# Fitting a minibinder to a four-helix bundle

A phenylalanine sits on the helical face of our target, a four-helix bundle protein from a Spirochaetia bacterium. Leucines and a tyrosine extend the greasy surface around it, and charged side chains lie at either end. Structures and outcomes here are all computed, so a verdict on binding describes a predicted interface that no experiment has checked.

The target sequence is: MSVPEGKRTESKLEVQTKAKELALYTVTVCGNEKVFPKRDRWVITNRIVSTALTIMEEVDTANDIYVSTKGDFELRRNSQTIALASTAKLLGLIELAYLKYGIEENRMLFWTQLIFDTRELIKKWRQKDKERYCSIE

The starting binder, 75 residues long, is: MTQDQRDLAARLELALYLRRRMKAKGIKPTEEEKEVIRYNVATYERAVREFEGEEGGPELEAIFRKLKAAAAPLL

In silico complex, binder last:
Amino acid sequence: MSVPEGKRTESKLEVQTKAKELALYTVTVCGNEKVFPKRDRWVITNRIVSTALTIMEEVDTANDIYVSTKGDFELRRNSQTIALASTAKLLGLIELAYLKYGIEENRMLFWTQLIFDTRELIKKWRQKDKERYCSIE
Amino acid sequence: MTQDQRDLAARLELALYLRRRMKAKGIKPTEEEKEVIRYNVATYERAVREFEGEEGGPELEAIFRKLKAAAAPLL
Repeated sequence: MSVPEGKRTESKLEVQTKAKELALYTVTVCGNEKVFPKRDRWVITNRIVSTALTIMEEVDTANDIYVSTKGDFELRRNSQTIALASTAKLLGLIELAYLKYGIEENRMLFWTQLIFDTRELIKKWRQKDKERYCSIE
Repeated sequence: MTQDQRDLAARLELALYLRRRMKAKGIKPTEEEKEVIRYNVATYERAVREFEGEEGGPELEAIFRKLKAAAAPLL
């Protein structure tokens, strides 16, 4: 009730903040040797971290593309699409890690919730951009 | 079901599975962990509500009710 929806400006999009939160959590968990043994880094862990960083990086890239032409919109949308696809990839990877390492269920619930929250924000952002730029040439 | 509805259904099923595993293992959540559970349930409730009135909405609500029921003993 305090801040109307739609008054957010160019500074920090909710999607950027959530993607960074997901990346930070993923890096932190993957660096925890009680969860991810060092010897398995080349098998799963580096891939999980890389995927989470890709989400954050593509969200940032899309946000930094100023749209003045249809070509600009398509580049921005492509980065949003890569970020979105990467959330599904990250989910699959951490589900595999759960089965392999017996990650605690509470951790999995929190981690998958972060992925879900990030994914939903990317979907809504991508849809709003499509509506905003539907007439651009 | 649309792809978005299937996506939510898969997420709900995973959350439900994890809750049932916690109960089967006899896990007693800490107060901080209970807050995660409450947040998770509330977030899925809102997500399911977005599909109210759509063809797949009743299926999503059915899974969510199972999730909520599985969460209650952990709180």

The binder lays two helices on this face. The first runs from the target's Lys123, past the phenylalanine, Phe116, to Glu105, and the second returns from Asn106 toward Lys124. Each candidate carries one edit and is compared with the baseline, the best design so far.

## Around the target's Leu109

The first candidate makes the edit Val36→Phe on the binder's second helix, where valine rests against the target's Phe110. Predicted binding goes up. The new ring keeps that contact and also reaches the target's Leu109 and Gln113, probably covering surface that valine is too short to reach. Phe36 joins the baseline.

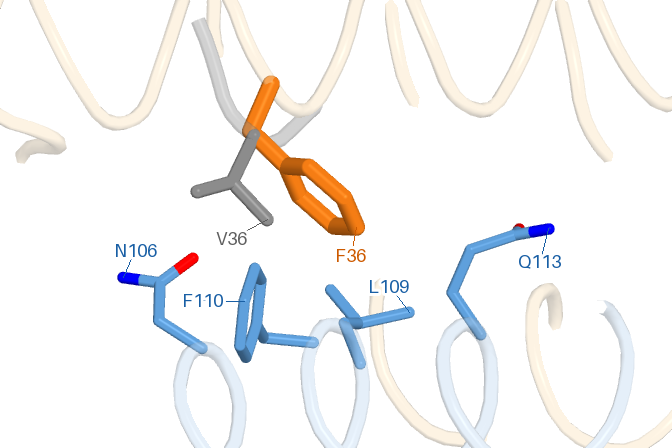
Val36→Phe beside the target's Leu109, Phe110 and Gln113, with the old side chain gray, the new one orange and target residues blue. Here and below, any dashes link polar atoms that lie close in one sampled model; some don't hold up in repeat predictions, and the text doesn't count them.

On the binder's first helix, Leu18 nestles among the target's Tyr98, Glu105, Met108 and Leu109. Relative to the baseline, Leu18→Ile seems to disfavor complex formation in the model. Isoleucine loses Met108, and the binder's Leu14 and Met22 lose their contacts with the target's Thr112 and Asn106. Branching next to the backbone may seat the helix less well in this design. Leucine stays.

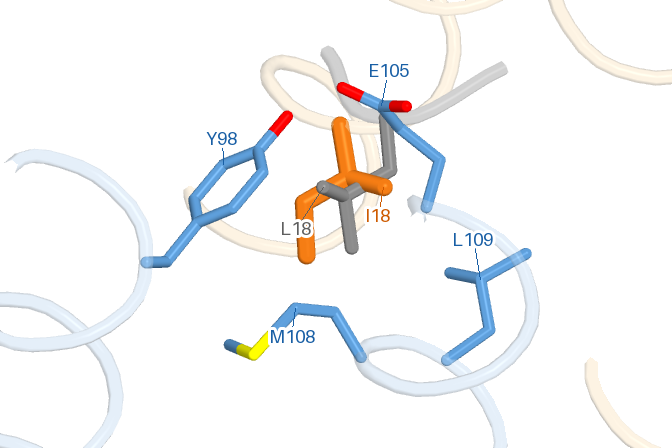
Leu18→Ile with the target's Tyr98, Glu105, Met108 and Leu109.

Phe36→Trp enlarges the binder ring that lies across the target's Leu109, Phe110 and Gln113. This edit is expected to lower affinity. Tryptophan finds no consistent contact with the target, which suggests that its double ring cannot settle where phenylalanine fits. The baseline keeps Phe36.

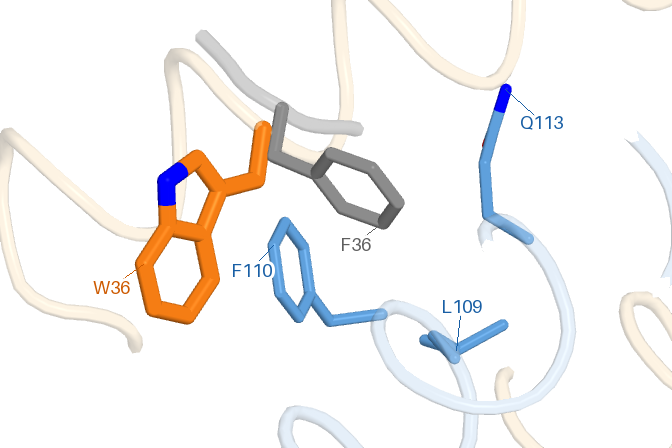
Phe36→Trp with the target's Leu109, Phe110 and Gln113.

Leu18→Ser puts a small polar residue in the binder where leucine meets the target's Tyr98, Glu105, Met108 and Leu109. Predicted binding drops sharply, and the edit is discarded. The model gives no reliable placement for the binder, so there are no new contacts to read. A hydroxyl may be costly to bury here, and serine is also a poor helix former.

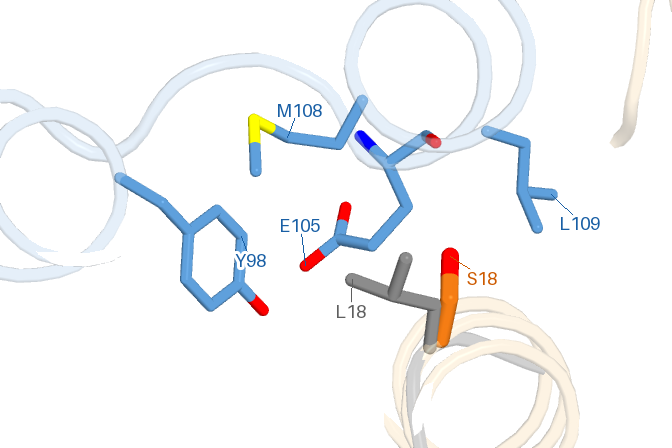
Leu18→Ser, overlaid on the baseline pose, with the target's Tyr98, Glu105, Met108 and Leu109.

## Along the binder's first helix

The next candidate is Arg11→Phe. In the baseline, the binder's arginine leans on the target's Phe116 and forms a salt bridge with Glu120, but it also lies near the positive Arg119 and Lys123. The edit seems to favor complex formation strongly in the prediction.

Phenylalanine settles against the target's Leu91, Ile115, Phe116 and the side chain of Arg119. The binder's Asp4 gains a salt bridge and a backbone hydrogen bond with Arg119, while its Asp7 loses a bridge to that residue. Filling a hydrophobic patch and removing charge repulsion probably outweigh the lost pairings. Phe11 is carried forward.

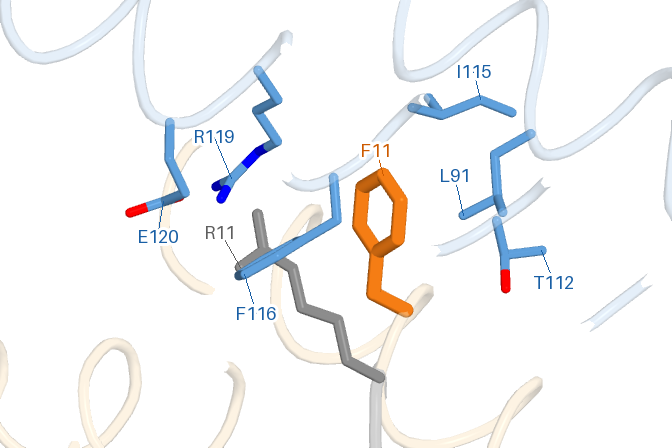
Arg11→Phe with the target's Leu91, Ile115, Phe116, Arg119 and Glu120.

With Phe11 in place, Leu18→Ile comes up again, the binder's leucine now touching the target's Tyr98, Met108 and Leu109. This time the edit is expected to leave affinity about intact, and it is not adopted. Isoleucine keeps these partners and adds Glu105. Perhaps Phe11 steadies the helix enough to accommodate the branched shape. The same edit can fare differently once the rest of the design changes.

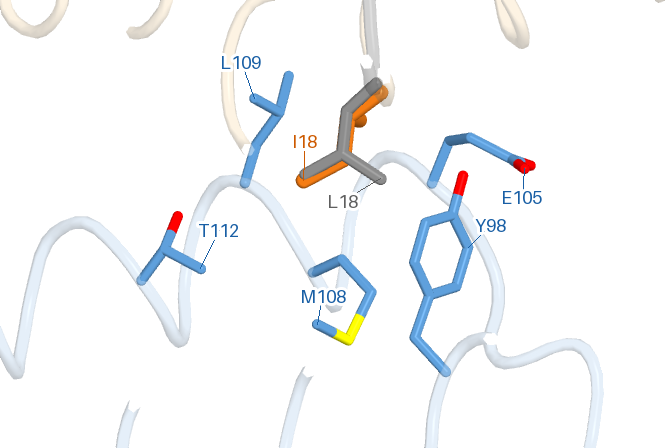
Leu18→Ile with the target's Tyr98, Glu105, Met108, Leu109 and Thr112.

Near the start of the helix, the binder's Asp4 pairs with the target's Arg119 and Lys123. With Asp4→Tyr, predicted binding falls steeply, and no trustworthy pose emerges. A neutral, bulky ring cannot form those salt bridges, which likely hold this end of the helix down. Aspartate remains.

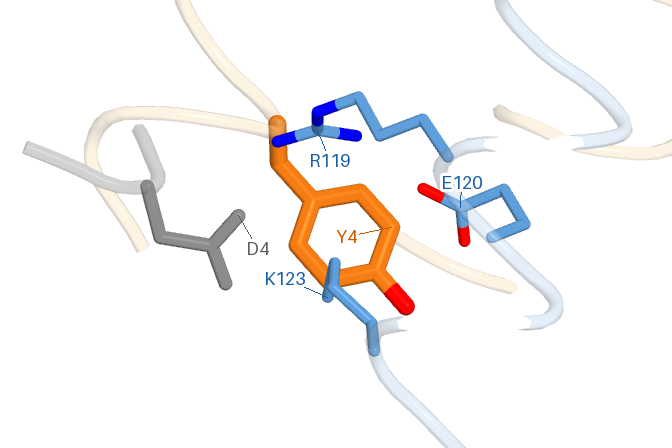
Asp4→Tyr, overlaid on the baseline pose, with the target's Arg119, Glu120 and Lys123.

## Near the target's acidic residues

On its second helix, the binder's Tyr39 lies against the target's Gln113 and hydrogen bonds to Asp117. Relative to the baseline, Tyr39→Arg seems to leave modelled complex formation essentially unaffected. Arginine only grazes Gln113 and forms no salt bridge with Asp117. The tyrosine's hydrogen bond probably contributes little, though with nothing gained the baseline stands.

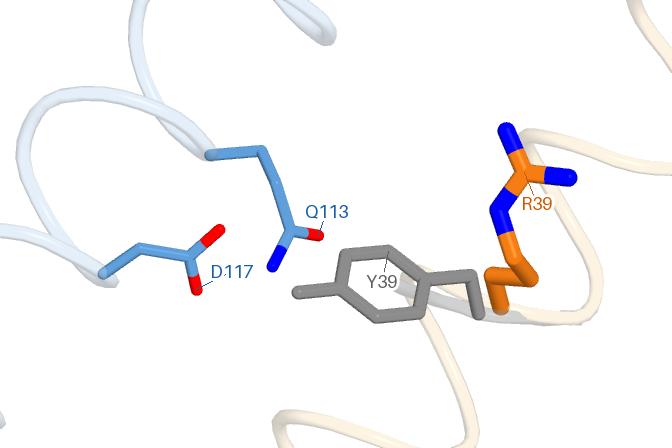
Tyr39→Arg with the target's Gln113 and Asp117.

Glu50→Thr removes a binder charge that sits close to the like charge of the target's Glu120. Affinity is expected to remain much the same, and the edit is set aside. Threonine makes no lasting contact with the target. The repulsion may be mild to begin with, since water screens charges at an interface's edge.

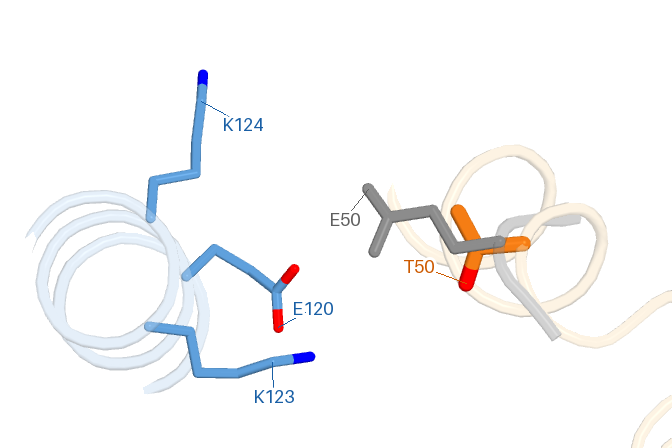
Glu50→Thr with the target's Glu120, Lys123 and Lys124.

Back on the first helix, the binder's Arg21 rests against the target's Glu105. Under Arg21→Phe, predicted binding stays roughly put. The ring touches the same glutamate and finds no new partner, apparently lacking the hydrophobic patch that receives Phe11. Arginine is retained.

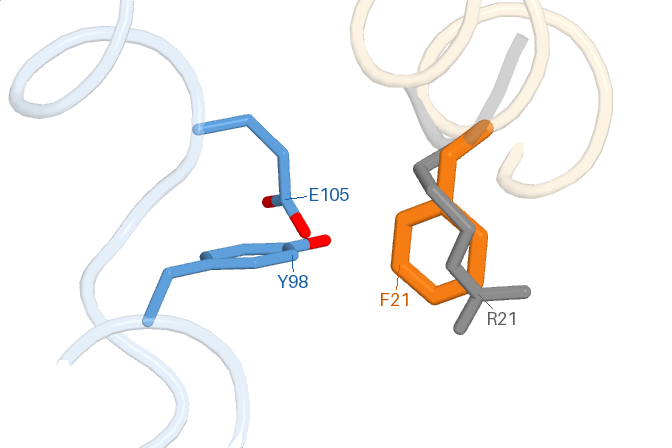
Arg21→Phe with the target's Tyr98 and Glu105.

## Binder leucines on either side of Phe11

Leu14→Glu introduces a charge where the binder's leucine touches the target's Leu91 and Glu95. This seems to disfavor complex formation heavily in the model, which no longer places the binder with confidence. A carboxylate here would probably shed water against a leucine while facing another negative charge. Leu14 stays.

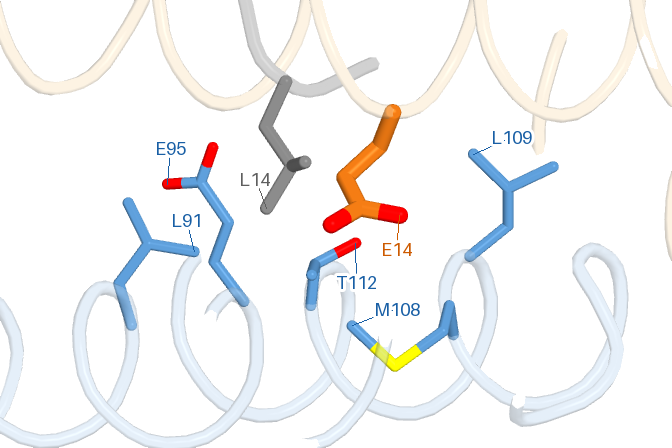
Leu14→Glu, overlaid on the baseline pose, with the target's Leu91, Glu95, Met108, Leu109 and Thr112.

The binder's Leu8 lies against the target's Phe116. Leu8→Glu is expected to lower affinity greatly and is rejected. The binding geometry becomes uncertain, but a plausible cause is that glutamate covers the aromatic ring poorly and brings a negative charge toward the target's Glu120. A residue with a modest contact can still matter a great deal.

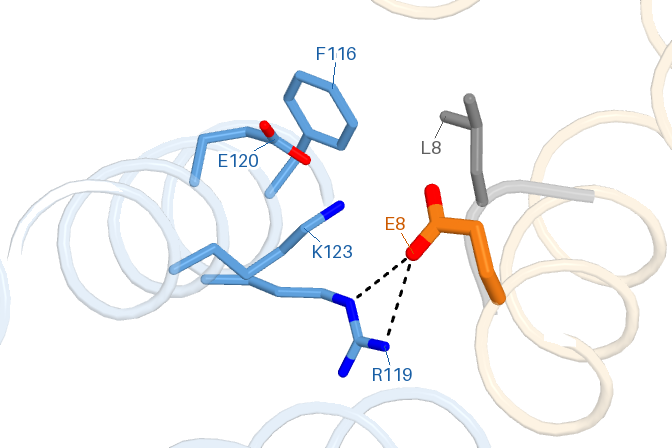
Leu8→Glu with the target's Phe116, Arg119, Glu120 and Lys123.

## Along the binder's second helix

Glu33→Asp shortens a binder side chain that hydrogen bonds to the target's Asn106. Predicted binding hardly moves, so the baseline is unchanged. Aspartate just brushes Asn106, suggesting that this peripheral hydrogen bond is worth little.

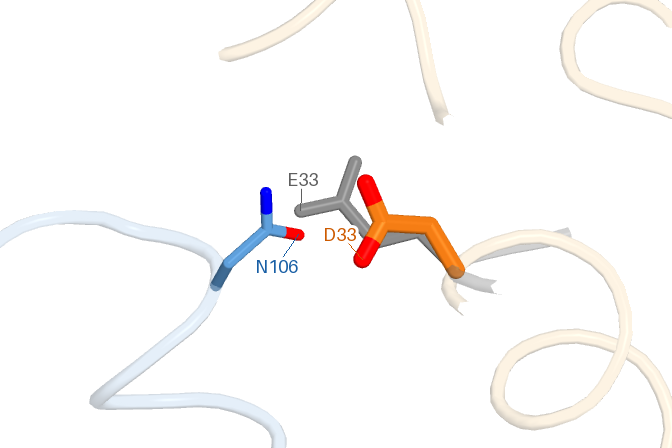
Glu33→Asp with the target's Asn106.

The binder's Asn40 hydrogen bonds to the target's Gln113. Compared with the baseline, Asn40→Phe seems to disfavor the predicted complex. The ring presses against the target's Leu109 and Gln113, but the hydrogen bond is gone. The added packing may not repay that loss, especially on a surface the binder's Phe36 already covers. Asparagine is kept.

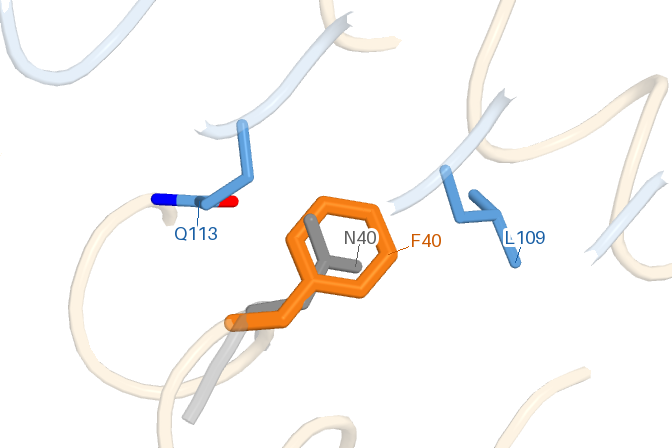
Asn40→Phe with the target's Leu109 and Gln113.

Farther along, the binder's Phe51 makes only glancing contact with the target's Lys123. Phe51→Asp is expected to lower affinity severely, leaving no dependable pose, and is dropped. So light a contact does not explain the result. The ring may support the binder's own fold, which aspartate could disturb.

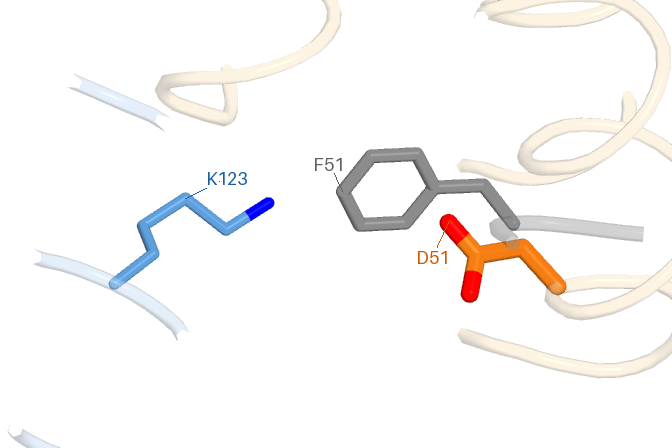
Phe51→Asp, overlaid on the baseline pose, with the target's Lys123.

## Beside the target's Tyr98 and Glu120

Leu18→Ala trims the binder side chain that touches the target's Tyr98, Met108 and Leu109 down to a methyl group. Predicted binding goes up, and Ala18 enters the baseline. Alanine touches Glu105 and Leu109, while the binder's Leu14 leaves the target's Leu91 and takes over Tyr98 and Met108. The binder's Tyr17 also reaches the target's Leu99.

The smaller residue probably lets its neighbors settle into a better fit. Unlike serine, alanine is nonpolar and favors a helix. However, serine was tried before Phe11 arrived, so chemistry may not account for the whole difference.

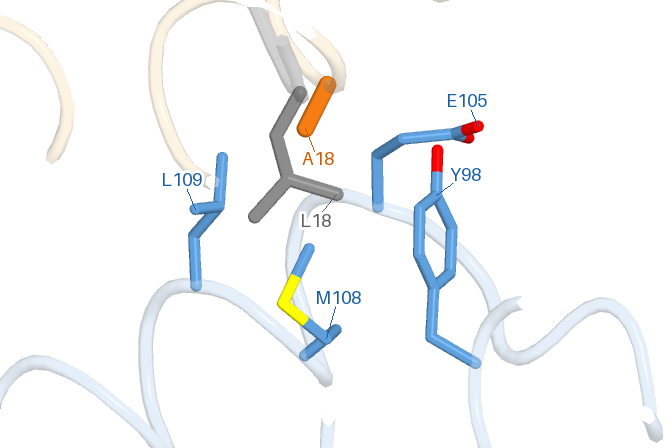
Leu18→Ala with the target's Tyr98, Glu105, Met108 and Leu109.

Glu50→Gln neutralizes the binder's charge near the target's Glu120 while preserving the side chain's length. The edit seems to leave modelled complex formation about where it was, and it is not carried forward. Glutamine merely skims Glu120 and Lys123. As with threonine, relieving this repulsion appears to matter little.

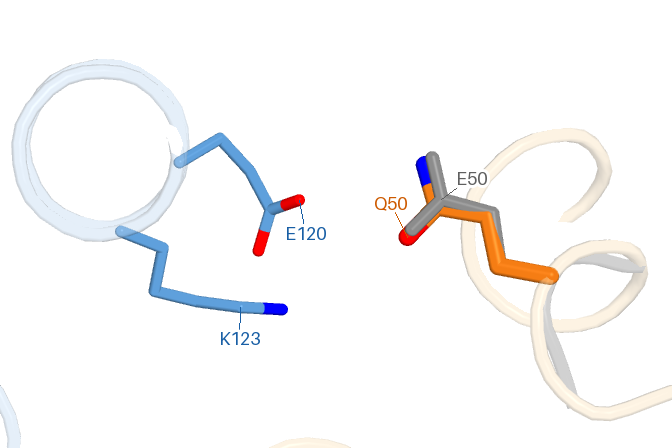
Glu50→Gln with the target's Glu120 and Lys123.

## The interface as a whole

The best design carries Arg11→Phe/Leu18→Ala/Val36→Phe. Its interface is modelled with confidence, and it is predicted to bind far better than the starting design.

Its sequence is: MTQDQRDLAAFLELALYARRRMKAKGIKPTEEEKEFIRYNVATYERAVREFEGEEGGPELEAIFRKLKAAAAPLL

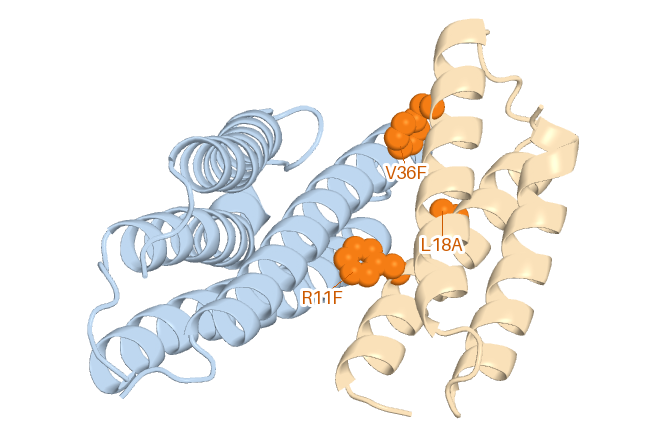
The whole final complex, with the target pale blue, the binder pale orange and the side chains that differ from the start as orange spheres.

The predictions favor a nonpolar stripe along the binder's first helix. Phe11 covers the target's Leu91, Thr112, Ile115 and Phe116, with Leu8 also on Phe116 and Leu14 against Tyr98 and Met108. With Phe11 present, position 18 does best as a small, nonpolar alanine. At the start of this helix, the acidic Asp4 complements the target's Arg119 and Lys123.

On the second helix, the predictions favor phenylalanine at position 36, over the target's Leu109, Phe110 and Gln113, and a hydrogen-bonding asparagine at position 40, facing Gln113. Phe51 is worth preserving despite its scant contact. Binder positions 21, 33, 39 and 50 tolerate the edits tried, with no clear predicted gain.

The choices to avoid in the binder, by these predictions, are acidic residues at 8, 14 or 51, arginine at 11, serine at 18, tryptophan at 36, and aromatic rings in place of the polar contacts at 4 and 40.